Editing a minibinder against a cupin

The target is a cupin from Alphaproteobacteria.

Target sequence: MKSAKTNLDFHAIDTVGGFEPRPGGVDGITQKIFGDDMDPAARRGSRTRLLRMDPGCETPEAHAHDYFEELYILEGDLIIIDGPDDERRFEAPSYARRAPGAMHGPVRTETGCLMLEFARYDDADTGGT

Starting binder: MTPEEREALIERLEPYLEEYSPNGNIKAEIEAEIEILADPDISDEEFIEVINEAMRRVQDQYI

A model of the two together, with the target as the first chain:
């Protein structure tokens, strides 16, 4: 069951424990979901979660998805691998926004990376608001 | 749901068959799911459950 999108007041978050594997995901990248009602078939819904990359973790290739995504680096570093010998390093705090269909990655981290992710389908009709 | 609408959704999984998976079996899993999705006797509800689980998995393989 997807998590409900009901009111939730301020509360403390554990940023160390309680992370879980992501189905089908790269080893060393785990998540903690705050809310997720994404419906890819209908192109509706949104997700808010923490993502944690273990130190030394890297992804093997660039990737795209059809939802809008924002990422905030809260702790550590993320290295964008633009090619052999072409890397860009970002440390907390940093921000990225990925439009639907945008190719991104590969990425790696040296020290580990904690990110806040907002993912969403912007609208299910022709217009956005 | 029409057969054409079902096929369009199945086609959204096909680009991910080309992706490398260091954890092994994502291609085999997608192929097995496509086989389930192609069965004309599954309900629309089951079709949507299977396709959405597959899409979440393949779209979230990397970050």
């Amino acid at each position: 069951m997807k998590s409900a999108k009901t009111n939730l007041d301020f509360h403390a978050i554990d940023t160390v424990g309680g992370f879980e594997p992501r189905p089908g995901g790269v080893d060393g990248i785990t998540q903690k979901i705050f809310g997720d009602d994404m419906d890819p078939a209908a192109r509706r819904g949104s997700r808010t979660r923490l993502l944690r990359m273990d130190p030394g973790c890297e992804t093997p290739e660039a990737h795209a998805h059809d939802y809008f995504e924002e990422l905030y680096i809260l702790e550590g570093d993320l290295i964008i691998i633009d090619g052999p010998d072409d890397e860009r390093r970002f440390e907390a705090p940093s921000y990225a926004r990925r439009a639907p269909g945008a190719m991104h990655g590969p990425v790696r981290t040296e020290t580990g990376c904690l990110m806040l992710e907002f993912a969403r389908y912007d609208d299910a009709d022709t217009g956005g608001t | 749901m029409t057969p054409e609408e079902r096929e369009a959704l199945i086609e959204r999984l096909e680009p991910y068959l080309e992706e490398y998976s260091p954890n092994g079996n994502i291609k085999a899993e997608i192929e097995a799911e496509i086989e389930i999705l192609a069965d004309p006797d599954i309900s629309d509800e089951e079709f949507i459950e299977v396709i959405n689980e597959a899409m979440r998995r393949v779209q979230d393989q990397y970050i």

All structures and binding effects described here are inferred by computation, not observed in experiments.

Problem: What does N52→Q, in the binder's third helix, do to the starting design?

Solution: The candidate is predicted to bind worse. N52 hydrogen-bonds to the target's D39 and A41 backbone while resting on P40. Glutamine keeps only the D39 bond, so its extra length probably spoils the fit. The parent stays.

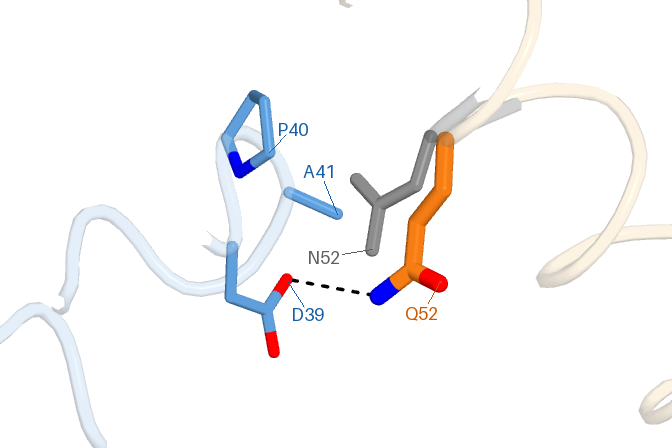
N52→Q near target D39, P40 and A41, with the old side chain gray, the new one orange and target residues blue. Throughout, dashed lines are the polar contacts of just the one model drawn; the text goes by what most predictions agree on, which may be fewer bonds.

Problem: How do R12→L in helix 1 and M55→F in helix 3 fare together?

Solution: The calculation disfavors them. F55 covers target P40 and A41, but L12 gives up arginine's salt bridge to target D66 and hydrogen bond to the P40 backbone. That loss may outweigh the packing, though neither edit is tested alone.

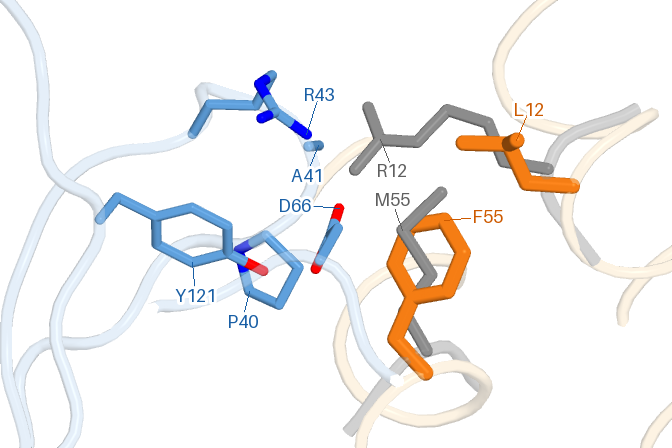
R12→L and M55→F with target P40, A41, R43 and D66.

Problem: What follows from N23→I in a binder loop, with D60→E in helix 3?

Solution: A predicted loss follows. Isoleucine cannot make N23's hydrogen bond to the target's G25 backbone. E60 remains paired with a positive charge, but with target R47 instead of R22 and R49. Either change could be responsible.

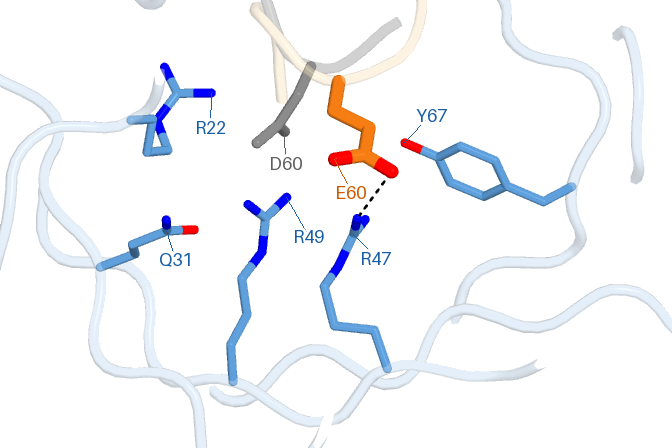
D60→E among target R22, R47 and R49.

Problem: What about Q59→D, in the binder's third helix?

Solution: This candidate is predicted to bind better and becomes the parent. Q59 lies along target H65 and Y67 and hydrogen-bonds to D66. Aspartate instead forms a salt bridge with R47 and a hydrogen bond with Y67. A short acid appears well suited to this arginine-rich patch.

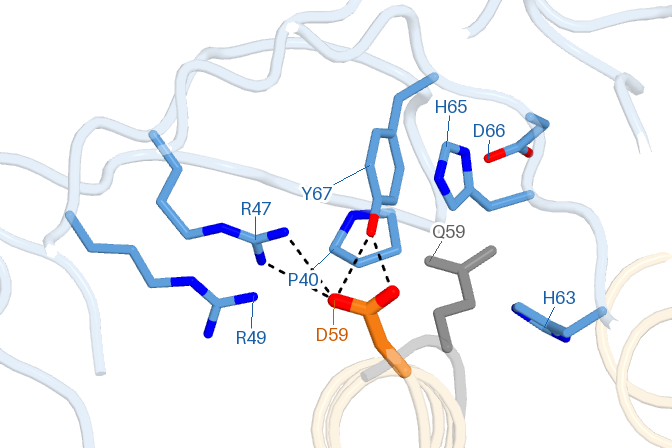
Q59→D with target R47, H65, D66 and Y67.

Problem: Back at binder position 52, how does N52→M compare?

Solution: It is expected to be a weaker binder. Methionine touches target D39 and P40 but loses the hydrogen bonds to D39 and A41. Together with the glutamine result, this suggests the site needs both asparagine's polarity and its short reach.

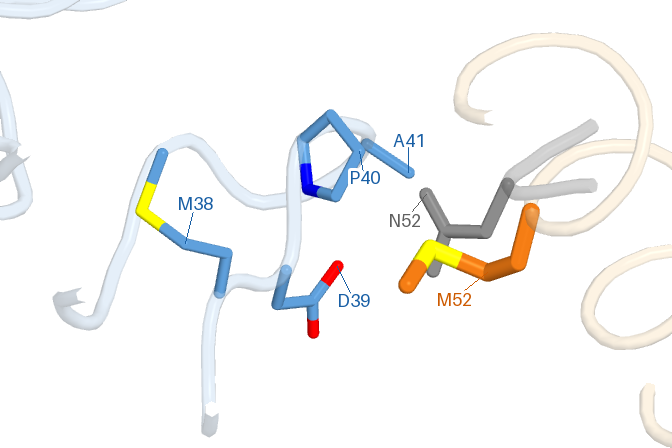
N52→M beside target D39, P40 and A41.

Problem: What happens with R12→M and, in helix 3, I48→R?

Solution: The pair is predicted to bind worse. M12 holds no lasting contact, forfeiting the salt bridge to target D66 and the bonds to the P40 and A41 backbone. R48 merely grazes target D39 and A41, apparently offering little in return.

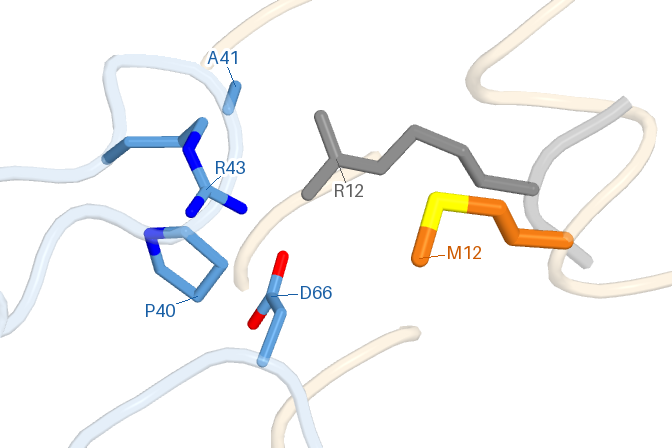
R12→M with target P40, A41, R43 and D66.

Problem: How does the binder respond to D60→T?

Solution: The edit is disfavored by the calculation. Threonine keeps the backbone hydrogen bond to target R22 and adds one to V26, but being neutral it cannot form D60's salt bridges with R22 and R49. Losing them is a plausible cost in this parent.

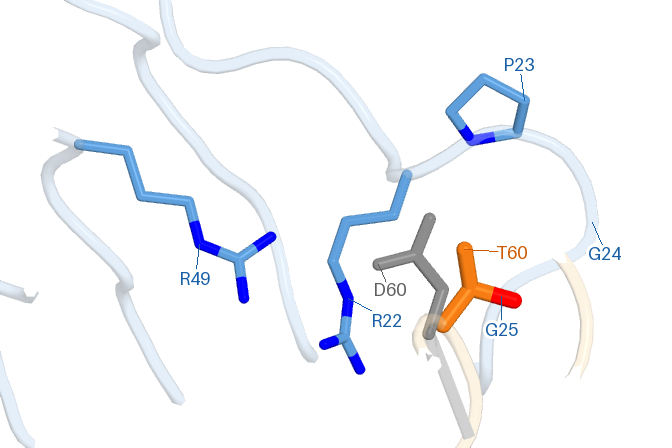
D60→T near target R22, G24 and R49.

Problem: What comes of N23→D with Q61→A, at the end of helix 3?

Solution: The result is a predicted loss. Binder position 23 contributes little contact before or after. Alanine, however, drops Q61's hydrogen bond to the target's G24 backbone, the more visible explanation.

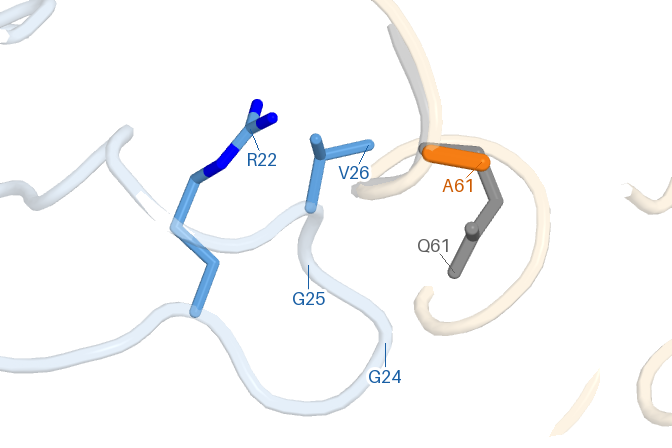
Q61→A beside target R22, G24, G25 and V26.

Problem: What do R12→W and the loop edit E19→H do together?

Solution: They are predicted to bind far worse. The calculation cannot place this binder reliably, so there are no new contacts to interpret. Tryptophan cannot reproduce R12's salt bridge with target D66, but the histidine may also contribute.

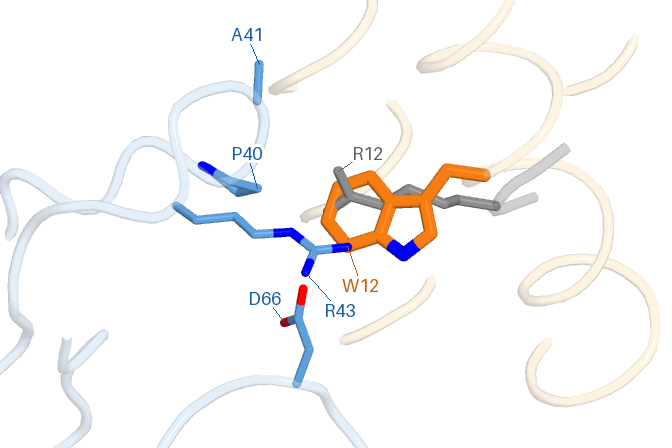
R12→W with target P40, A41, R43 and D66.

Problem: How does E19→R fare alongside R56→K in helix 3?

Solution: Predicted binding is essentially unchanged, and the parent stays. R19 turns a like-charge encounter with target E61 into a salt bridge, while K56 touches target P40 and hydrogen-bonds to the M38 backbone. These attractive contacts do not explain the flat result.

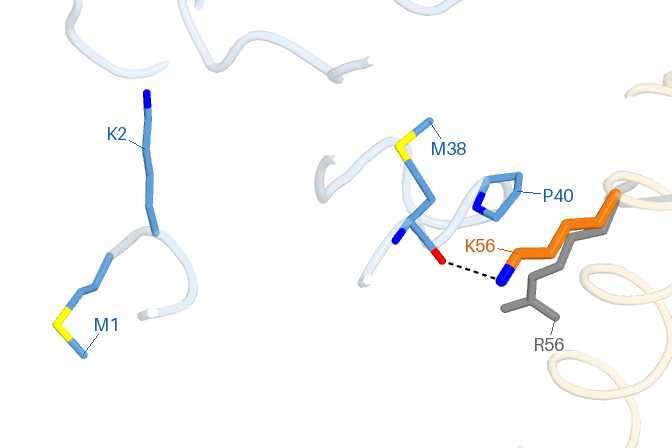
R56→K near target K2, M38 and P40.

Problem: What is the effect of N23→R with I51→F in helix 3?

Solution: The calculation favors the pair, and both edits carry forward. I51 only brushes target A41, whereas the broader phenylalanine lies against P40 and A41. R23 reaches target V26, where asparagine only skimmed G25. Both seem to improve packing, and the credit cannot be divided.

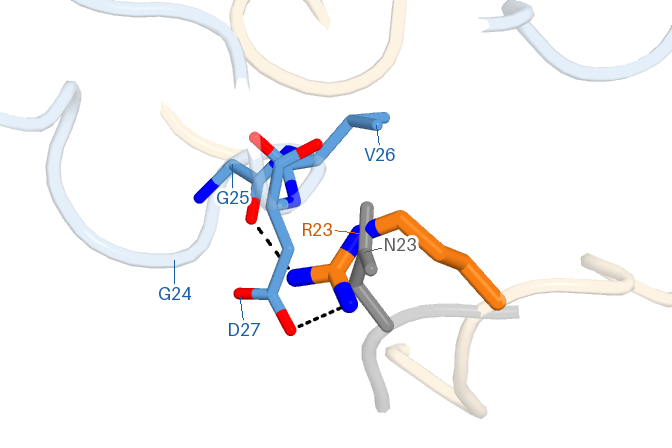
N23→R beside target G24, G25 and V26.

Problem: How do the binder edits R12→Q and N52→I compare with this parent?

Solution: They bring a large predicted loss. Q12 loses arginine's links to target D66 and P40. I52 still touches target D39 and P40, but its hydrocarbon side chain cannot hydrogen-bond. Removing two polar anchors from the same patch probably compounds the damage.

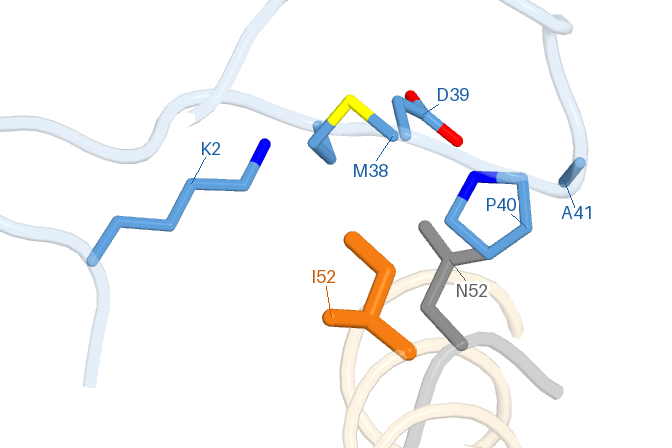
N52→I with target D39, P40 and A41.

Problem: What happens when F51→Y accompanies Q61→S?

Solution: The candidate is expected to be a much weaker binder. Y51 keeps the contacts with target P40 and A41, while serine loses Q61's bond to the target's G24 backbone, as alanine did. Glutamine's reach may matter, although the contacts do not fully explain so large a drop.

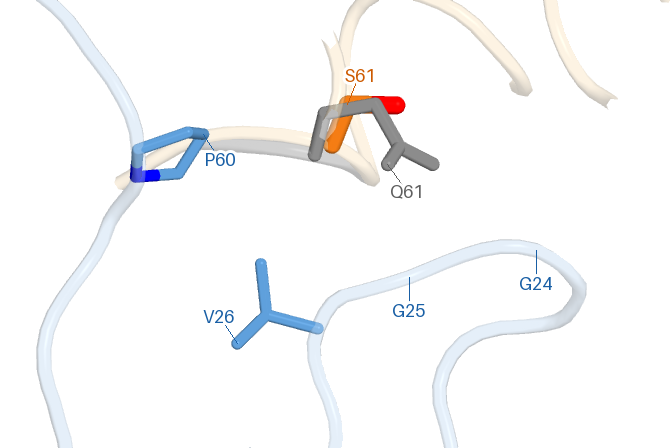
Q61→S near target G24, G25, V26 and P60.

Problem: What about I48→Y with I63→K, at the binder's C-terminus?

Solution: This pair is strongly disfavored by the calculation. Y48 touches target A41 as isoleucine does. The bigger change is at 63, where isoleucine nestles among target I29, M53, T59, V107 and M115. Lysine abandons that largely hydrophobic pocket and forms salt bridges with E69 and E117, but lies close to R47, R49 and R98. Lost burial and charge repulsion are likely costs.

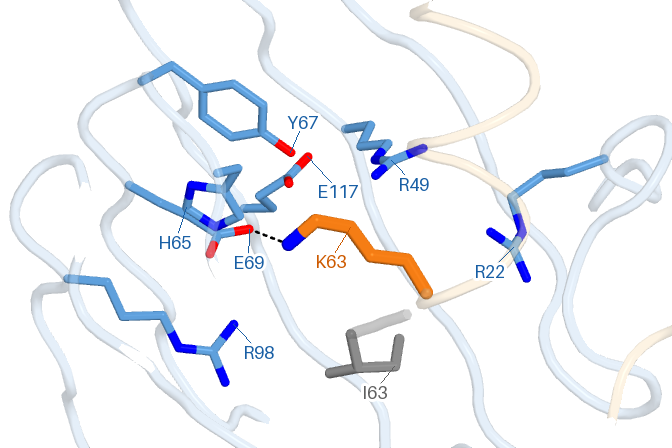
I63→K among target R49, E69, R98 and E117.

Problem: What results from S21→N in a loop, E33→D in helix 2 and V50→I in helix 3?

Solution: A predicted gain results, and all three carry forward. None of the old residues has a stable target contact, and of the new ones only N21 grazes the target, at E61, A62 and H63. Binder Y16, however, now rests on target H65 and hydrogen-bonds to the D66 backbone. The benefit may be indirect, through how the binder sits.

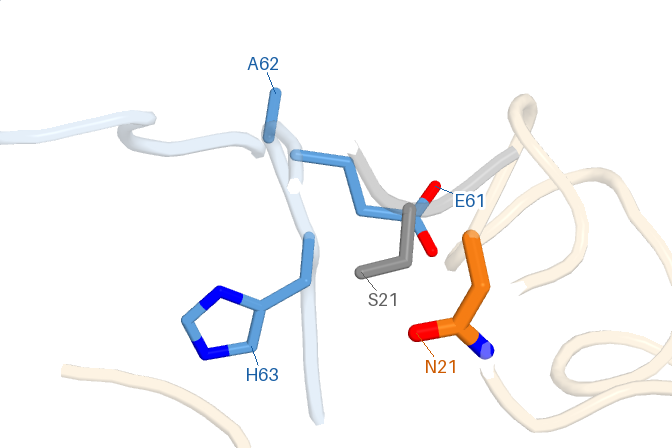
S21→N near target E61, A62 and H63, with the old binder overlaid on the new pose.

Problem: How does L9→Y in helix 1 fare with R23→A?

Solution: The candidate is predicted to bind worse. Y9 keeps leucine's contact with target A41, and A23 keeps the backbone bond and contact with target E61. Binder N25 slips off target P60, but the edited residues' own contacts offer no clear explanation.

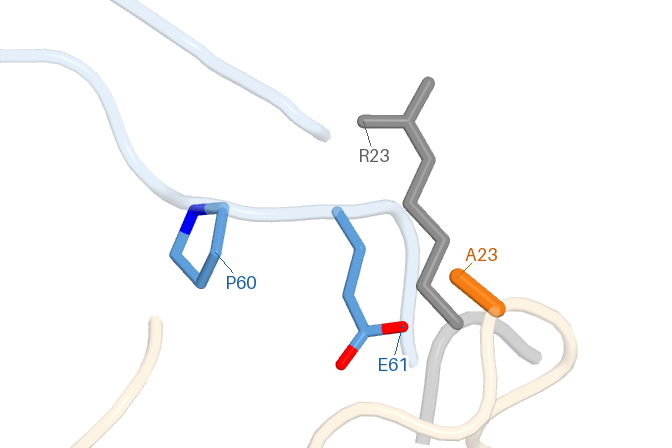
R23→A beside target P60 and E61.

Problem: What do R57→L and D60→N do in helix 3?

Solution: The calculation rates them about level with the parent, which stays. L57 gains a contact with target G24, and N60 keeps the backbone bond to R22 while adding a bond to the P23 backbone. D60 no longer makes salt bridges in this parent, which may explain why its charge now seems dispensable.

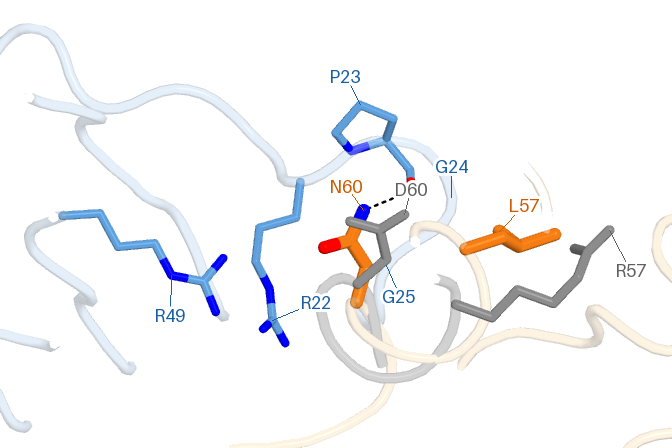
D60→N and R57→L with target R22, P23 and G24.

Problem: How does the charge reversal R56→E affect the binder?

Solution: It gives a predicted loss. R56 only brushes target P23, whereas glutamate forms a salt bridge with target K2. Meanwhile binder D59 loses its packing against target R47 and its backbone bond to R49. The new ion pair may come at the expense of a better anchor.

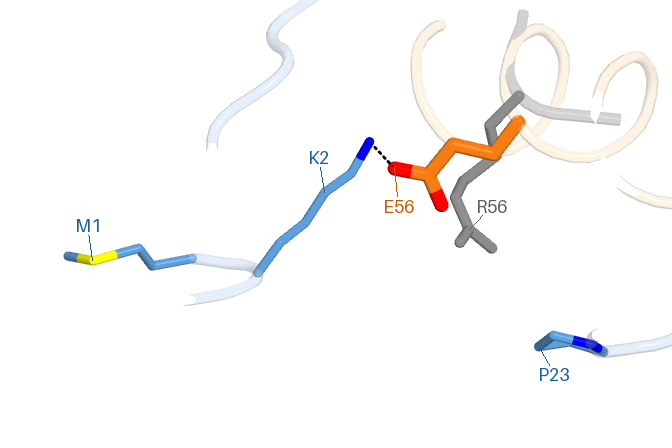
R56→E near target M1, K2 and P23.

Problem: What is the combined effect of Y20→Q, R23→A and F51→I?

Solution: The candidate is expected to be a weaker binder. Q20 loses tyrosine's hold on target A64, H65 and G101, A23 lets go of E61, and I51 retreats from P40. Smaller side chains apparently leave these surfaces uncovered, though no single edit can be blamed.

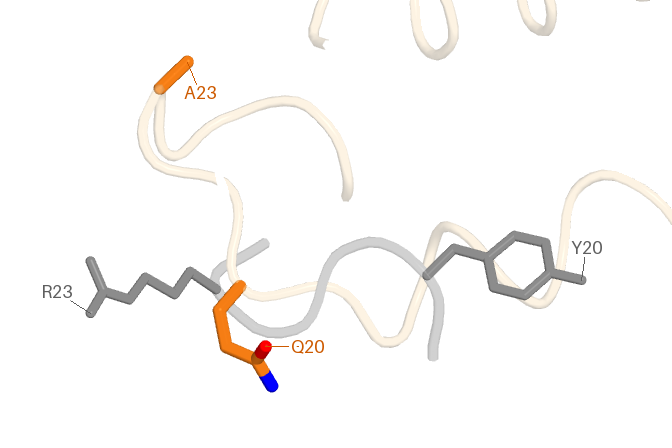
Y20→Q and R23→A, with the old binder overlaid on the new pose and no target residue close enough to draw.

The best design carries S21→N, N23→R, E33→D, V50→I, I51→F and Q59→D. It is predicted to bind far better than the start, with a confidently modelled interface.

Final binder: MTPEEREALIERLEPYLEEYNPRGNIKAEIEADIEILADPDISDEEFIEIFNEAMRRVDDQYI

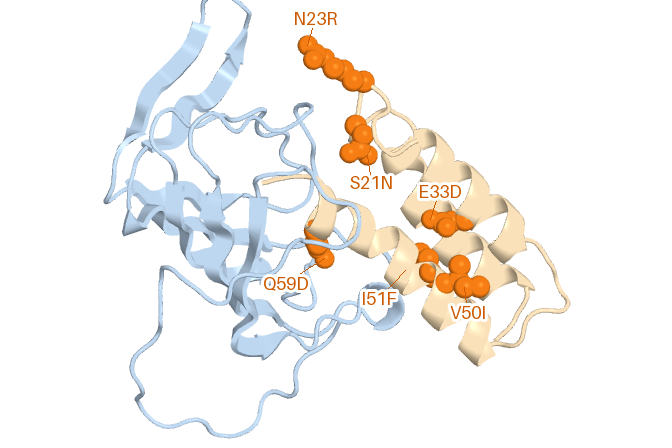
The final complex, with the target pale blue, the binder pale orange and side chains that differ from the start as orange spheres.

What does this target want? Around its D39, P40, A41 and D66, the predictions favor a short amide at binder position 52, arginine at 12 and phenylalanine at 51. At the binder's C-terminal end, they favor aspartate at 59 facing target R47 and Y67, glutamine at 61 reaching the G24 backbone, and hydrophobic I63 in the pocket around I29, V107 and M115. Binder Y16, Y20, R23 and Y62 cover the target stretch from P60 to D66. Evidence from single edits is strongest at 52 and 59; most other preferences rest on combined edits.

The predictions argue against replacing R12 or N52, shortening Q61, putting lysine at 63, or trimming Y20, R23 and F51 together. Nor do they reward every new salt bridge: one that displaces existing contacts can leave a design expected to bind worse.